# Side-chain substitutions in a minibinder against a STAS-like domain

The target, a bacterial STAS-like domain-containing protein: MKIVVSEILKSPIAAFHNEGLEVFSALEQAFKSHQLMEISFEGINRCSTQFLNASIGKMYLLFDPKQIDNLLKINFASLPHLAEKIEEVKENAINSKEYDSLIENAIA

The starting design, an 80-residue minibinder: SRNKAILNAVFKVLGDAGLATAEMAEIAVRIDEMDEPDEEIVNDLINAISKRLKEVKDPKKKKILRKAREIVREVLREVQ

Structure prediction before any mutation:
């Protein structure tokens, strides 16, 4: 299943949280159906951290990163700094989940 | 930063209400790339909200835009 961000948003700019949730909904549906999926940033010129946190970041916050990595391919569409920004969003979501769990266990 | 968090909350509220514009999207991504919003970009957002207020007829949506603009004006005072 191919998810084209610019076609969902009908915009060259992916900026807002609600837009990120629209993309997340498509990703979640494909993921829960165990479908191979590609998210493509073709047609996107600029992309905010708020959008990415609400879309790709939310996947890594809610689901097992290994399972996501097995099913999800990312097409960065000639936006070279996007790969770095997405990797940061991914790591922050994963570390946030692990940190919260460790703190809760240490306190309990 | 605290000012970035406030402005990002404004963008979320406006987006959720169907009030965000392409101009606001440009401003949002530029703020995302800054360590701290400056006076110029905060003024640009105030002006973008004011433009949107002229277009909107729904009193409930106008109230959201006016409140958002008030919050952004508070941020402007903090960065001046």

The site on the target combined loop residues (I13, A15, F16 and R46 to S48) with helical ones (H17, N18, T49, Q50 and K85). The binder faced it with helix 1, helix 2 and the loop between them.

Structures and binding scores alike were computed, with nothing measured at the bench. Each candidate carried one substitution and was compared with the current lead, initially the starting design.

## A68M

The binder's A68, in helix 4, had no lasting contact with the target. With methionine there, computed binding went down. M68 made no steady contact either, so the interface did not explain the loss, and the starting design stayed in place.

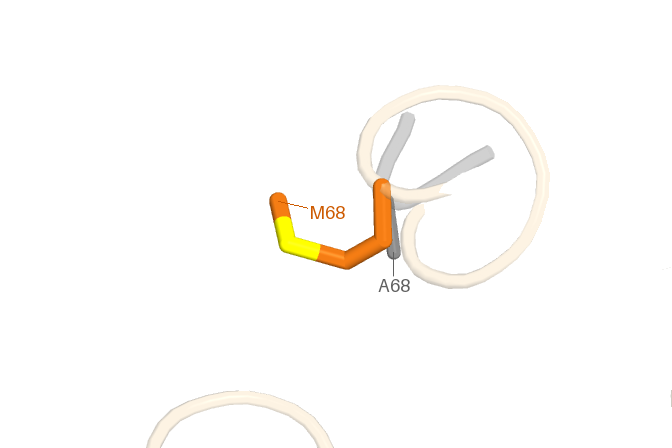
A68M, with no target residue near enough to draw; close-ups show the old side chain in gray, the new one in orange and target residues in blue. These views use one predicted model apiece and draw its polar contacts as dashes; the text follows the consensus of the predictions, so the two can differ.

## F11Y

In binder helix 1, F11 rested against the target's F16. Tyrosine, which adds only a hydroxyl, was expected to give a much weaker binder and was dropped. The complex could not be modelled reliably. Perhaps this hydrophobic spot had no room or hydrogen-bond partner for a polar group.

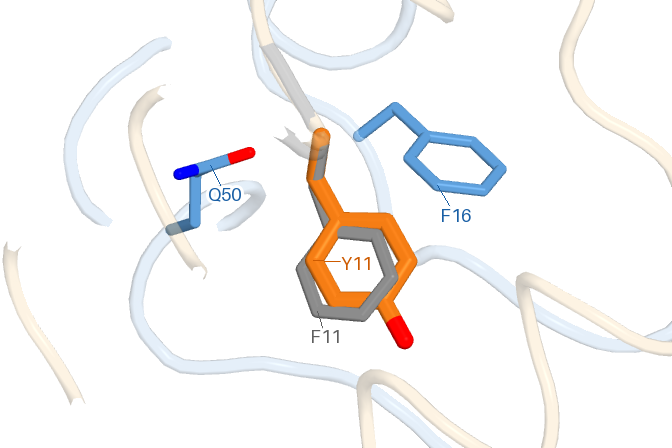
F11Y overlaid on the earlier design's pose, with target F16 and Q50.

## E26N

E26, in binder helix 2, leaned on target I13 and formed a salt bridge with target R46. Changing it to asparagine left computed binding about level, and the lead kept glutamate. N26 lost the bridge and only grazed I13, suggesting that this particular charge pair contributed little.

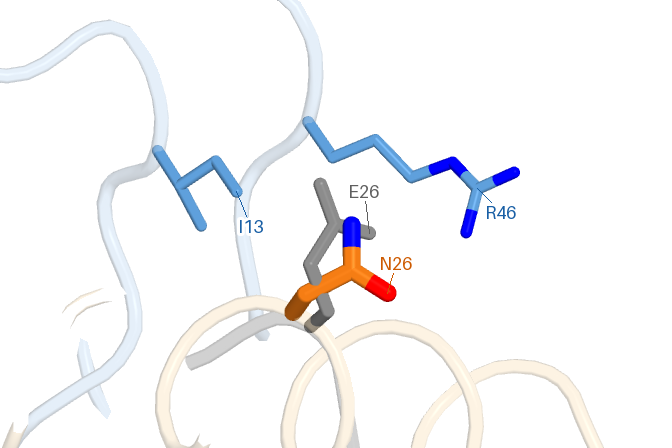
E26N with target I13 and R46.

## D16R

The binder's D16, in helix 1, brushed target N18. The arginine candidate was far inferior by the score and was set aside. It had no dependable bound arrangement, and so faint an original contact offered little explanation, although reversed charge or added length might have mattered.

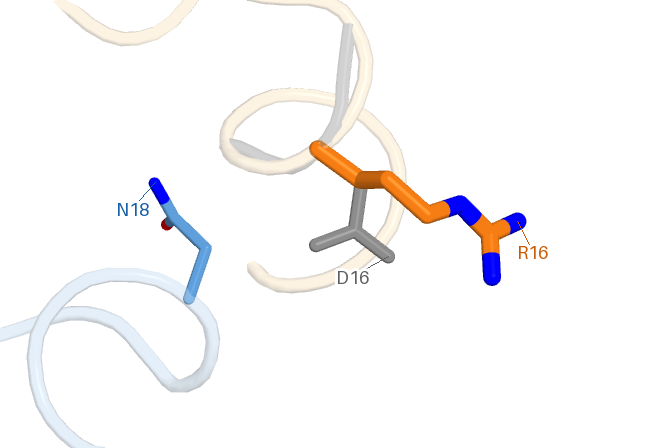
D16R overlaid on the earlier design's pose, with target N18.

## R30Y

R30, in binder helix 2, only just reached target R46. With tyrosine in its place, computed binding went up, and this candidate became the current lead. Y30 lay against R46. The gain may have come from that closer contact, or from removing a positive charge beside a positively charged target residue.

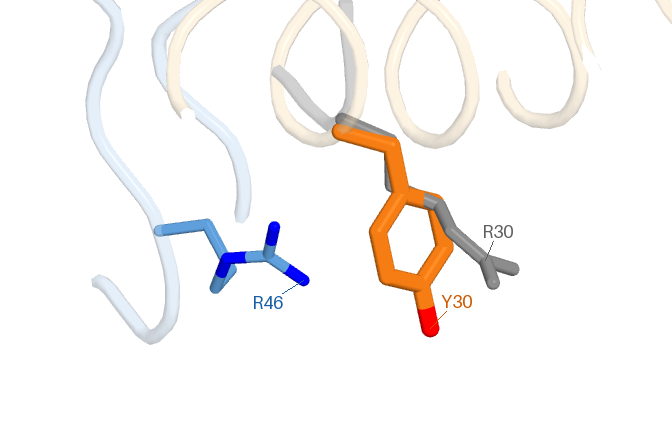
R30Y with target R46.

## V29I

In the current lead, V29 of helix 2 sat against target R46 and S48. Isoleucine, one carbon larger, was expected to make a weaker binder, so valine stayed. I29 touched target I13 and C47 as well, but more contact did not mean a better fit. The space was probably already snug.

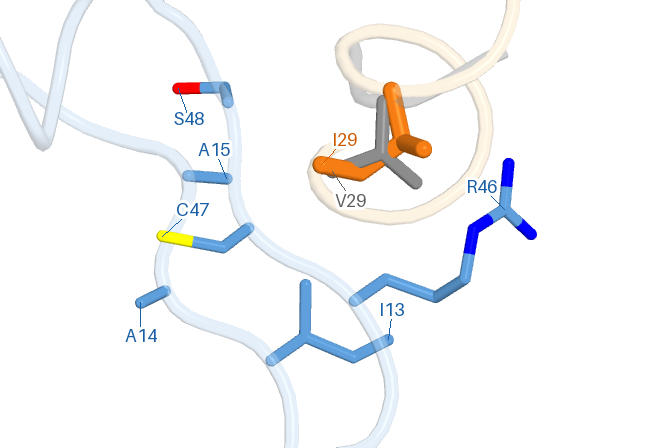
V29I with target I13, A14, A15, R46, C47 and S48.

## A28R

The small A28 of binder helix 2 made glancing contact with target A15 and F16. Arginine sent computed binding sharply down and was not kept. No convincing complex emerged, possibly because a long, charged side chain could not be accommodated against this nonpolar stretch of loop.

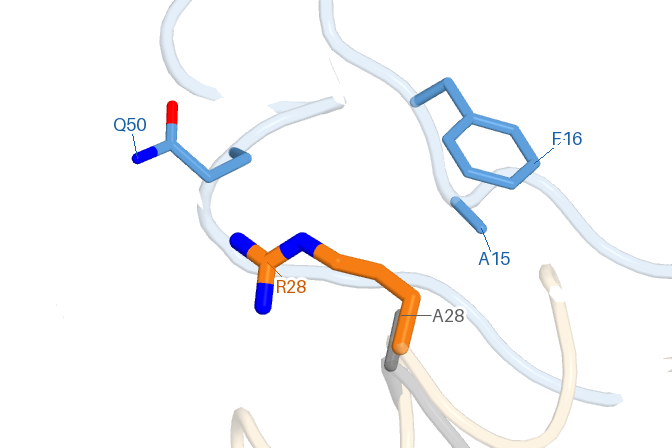
A28R with target A15, F16 and Q50.

## A28H

The same alanine, skimming target A15 and F16, was next changed to histidine. This candidate was superior by the score and became the current lead, retaining Y30.

H28 nestled against target A15, F16 and Q50, and hydrogen-bonded to Q50 and the backbone of A15. Its compact ring apparently filled space that alanine had left open, while offering a nitrogen to an exposed backbone group.

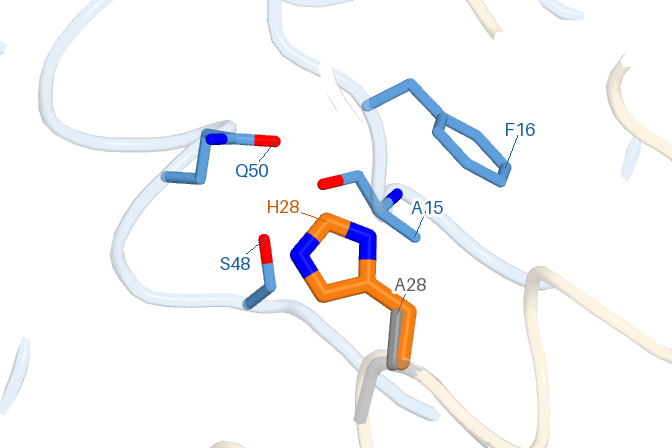
A28H with target A15, F16, S48 and Q50.

## I71T

I71, in binder helix 4, had no consistent contact with the target. The threonine version was expected to be a stronger binder and took over as the current lead, now carrying H28, Y30 and T71. The new residue also stayed clear of the interface, so contacts could not account for the gain.

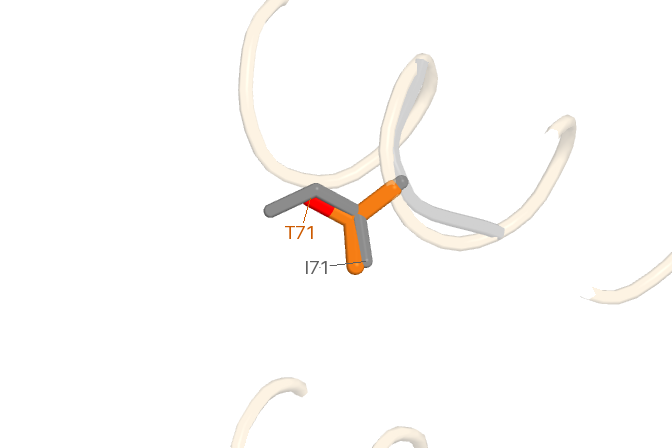
I71T, with no target residue near enough to draw.

## H28M

In the current lead, H28 touched target A15, F16 and Q50 and hydrogen-bonded to the A15 backbone. Computed binding fell steeply with methionine, so histidine remained.

M28 reached the same target residues but lacked the hydrogen bond, and the binder's V29 lost touch with target I13. Filling the space was seemingly not enough without histidine's polarity or shape.

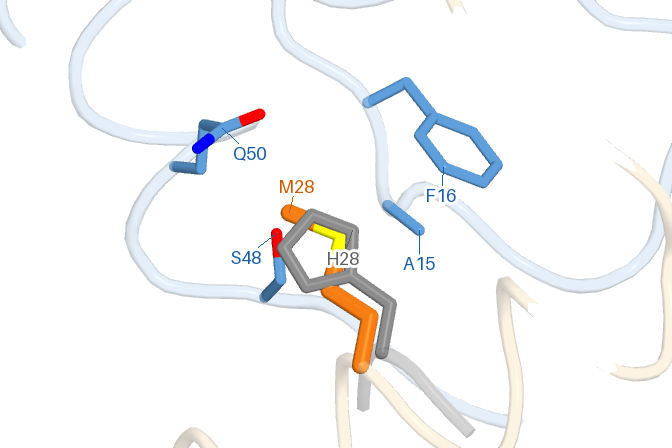
H28M with target A15, F16, S48 and Q50.

## K12T

K12, in binder helix 1, lay along target H17. Threonine proved inferior by the score and was discarded. T12 still touched H17 and even added a hydrogen bond to target Q50, so the contacts did not explain the decline. Threonine's poorer fit in helices might have played a part.

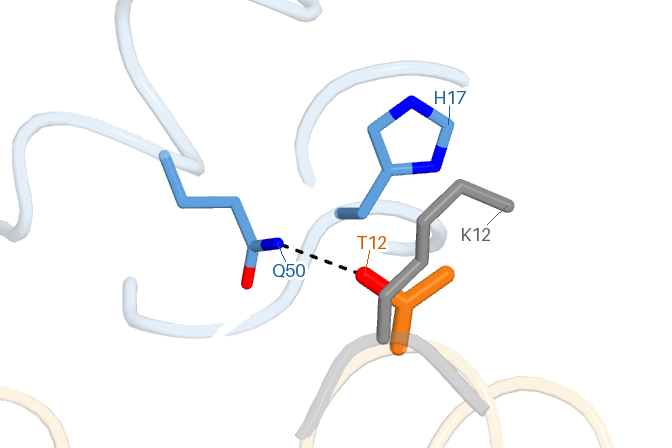
K12T with target H17 and Q50.

## A25L

The binder's A25, in helix 2, was tucked against target I13 and F16. With leucine, the design was expected to be a far weaker binder, and alanine stayed. The candidate found no reliable placement on the target. Although leucine suits hydrophobic neighbours, it was probably too bulky where the chains approached so closely.

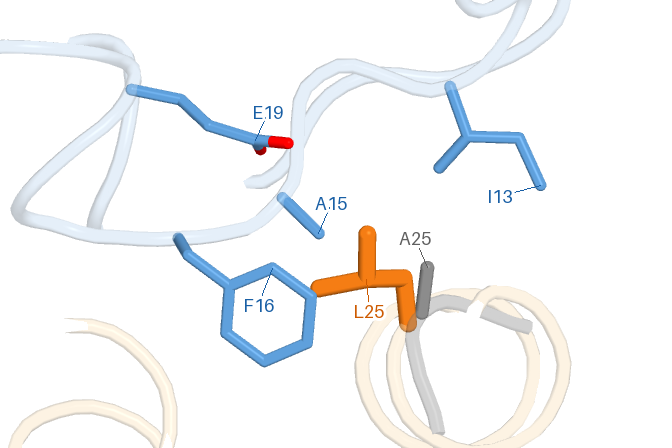
A25L overlaid on the earlier design's pose, with target I13, A15, F16 and E19.

## H28V

Valine was tried in place of the binder's H28, which bonded to the target's A15 backbone and touched A15, F16 and Q50. Computed binding went down, and the lead was unchanged.

V28 kept contact with A15 and F16 but lost Q50 and the hydrogen bond. As with methionine, this suggested that nonpolar contact alone could not match histidine, though it did not explain why methionine cost more.

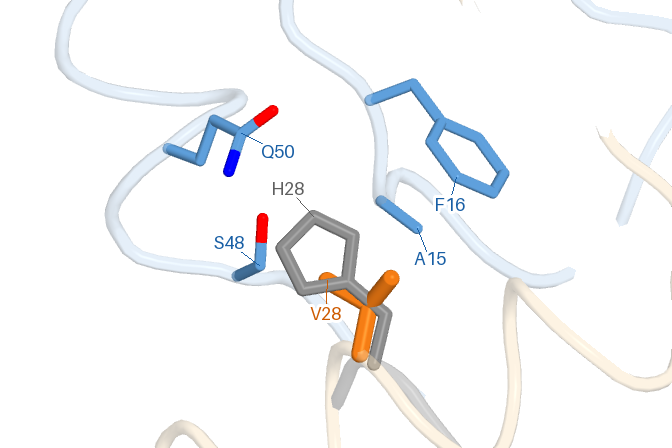
H28V with target A15, F16, S48 and Q50.

## D32N

D32, in binder helix 2, sat against target S48 and T49, hydrogen-bonded to T49's side chain and backbone, and formed a salt bridge with target K85. Asparagine, similar in shape but neutral, was far inferior by the score and was not adopted.

N32 kept the hydrogen bonds and the S48 contact, but lost the salt bridge and the close fit against T49. That pointed to the negative charge as the likely key feature.

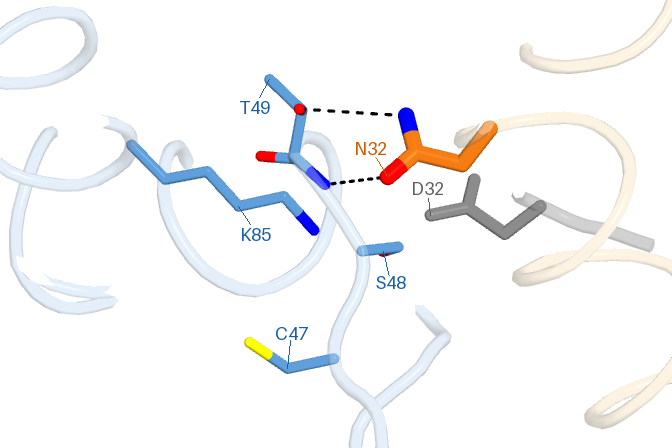
D32N with target C47, S48, T49 and K85.

## V29D

By this stage the binder's V29 was surrounded by target I13, A15, R46, C47 and S48. Aspartate brought a large drop in computed binding, so valine was retained. The bound position became uncertain. Despite the nearby R46, burying a charge among partly nonpolar neighbours was probably too costly.

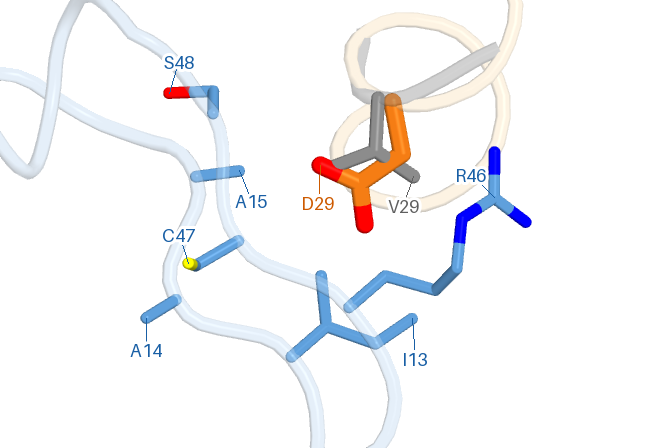
V29D overlaid on the earlier design's pose, with target I13, A14, A15, R46, C47 and S48.

## D32W

Tryptophan replaced the binder's D32, the partner of target S48, T49 and K85. The result was expected to be a much weaker binder and went no further. No trustworthy complex was obtained. The large ring could not pair with K85 as a carboxylate did, and it likely crowded the site too.

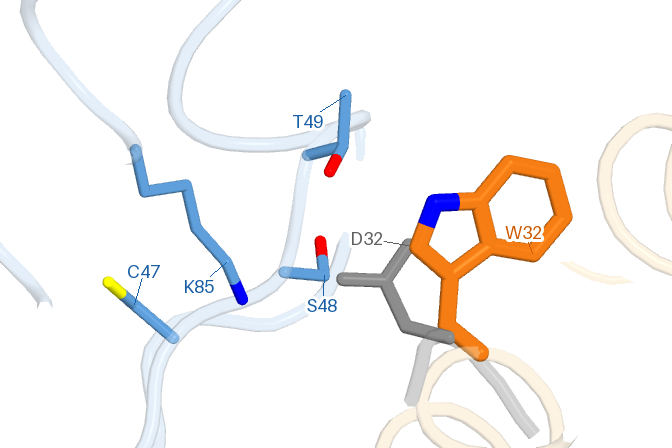
D32W overlaid on the earlier design's pose, with target C47, S48, T49 and K85.

## D32K

Another candidate put lysine at the binder's D32, which was hydrogen-bonded to target T49 and paired with target K85. Computed binding dropped heavily, and aspartate stayed. This candidate also lacked a well-defined binding mode. Repulsion from K85 was plausible, and every replacement tried here had removed the negative charge.

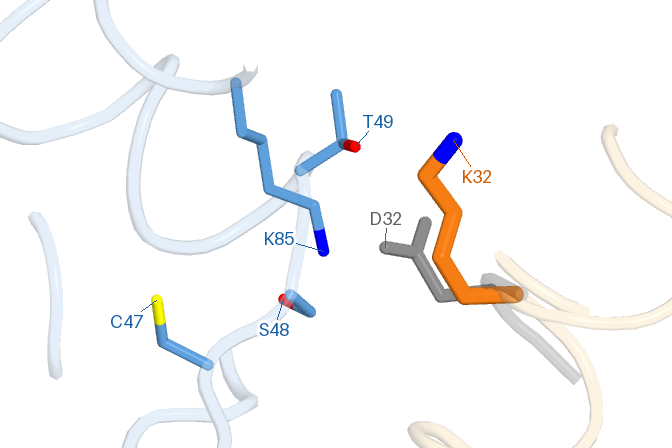
D32K overlaid on the earlier design's pose, with target C47, S48, T49 and K85.

## Y30L

In the current lead, Y30 of helix 2 now only grazed target R46. Leucine was roughly equal by the score, and tyrosine was kept. L30 touched R46 just as lightly. The earlier gain from R30Y therefore probably owed more to losing arginine than to acquiring an aromatic ring.

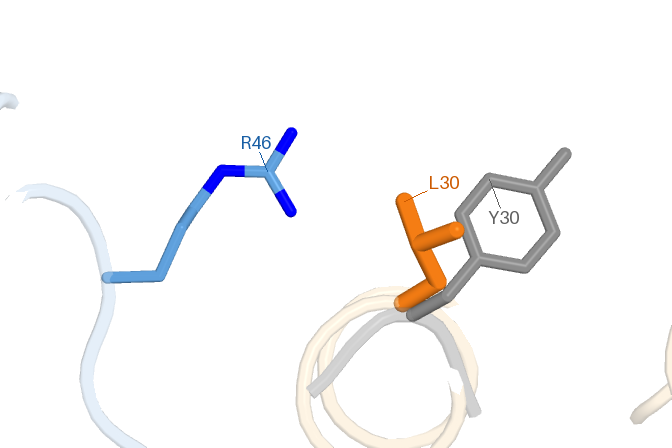
Y30L with target R46.

## E33D

E33, in binder helix 2, formed a salt bridge with target R46. Shortening it to aspartate made little difference to computed binding, and the lead kept glutamate. D33 paired with both R46 and target K85, so either acid seemed to suit this basic patch, with no evident benefit from the added bridge.

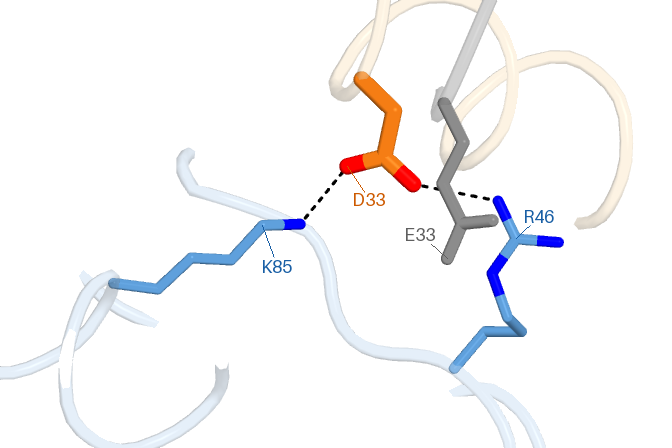
E33D with target R46 and K85.

## The final design

The best design overall combined A28H, R30Y and I71T. It was expected to be a far stronger binder than the start, and its interface was predicted with confidence.

Its sequence: SRNKAILNAVFKVLGDAGLATAEMAEIHVYIDEMDEPDEEIVNDLINAISKRLKEVKDPKKKKILRKARETVREVLREVQ

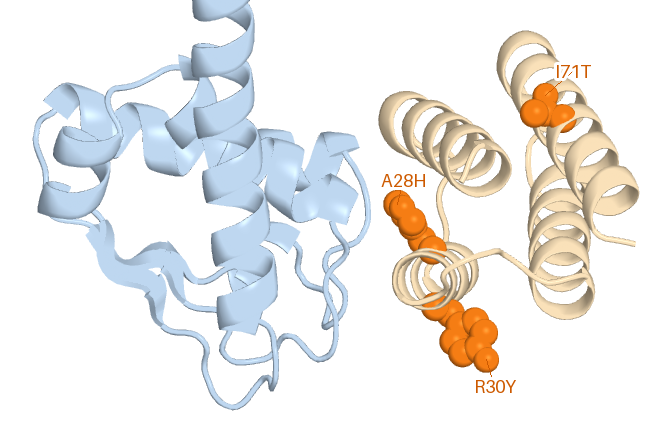
The final complex, with the target in pale blue, the binder in pale orange and side chains that differ from the start as orange spheres.

## What this target wants from a binder

The predictions favored a closely fitted helix 2 across the target's loops. Binder position 32 did best with aspartate, which engaged target T49 and K85. Position 28 did best with histidine, which lay against target F16 and hydrogen-bonded to the A15 backbone. Between these polar anchors and alongside them, small nonpolar residues were preferred: valine at 29 and alanine at 25.

In binder helix 1, the predictions favored phenylalanine at 11 against target F16, and lysine at 12 and aspartate at 16, both contacting target H17 in the final model. Binder positions near target R46 were more forgiving, accepting glutamate or asparagine at 26, tyrosine or leucine at 30, and either acid at 33. Away from the interface, alanine at 68 and threonine at 71 were preferred for unclear reasons.

The changes to avoid, by these predictions, were extra bulk at binder positions 25 or 29, a charge at 29, a hydroxyl at 11, arginine at 16, 28 or 30, a nonpolar replacement for H28, and above all the loss of the negative charge at 32.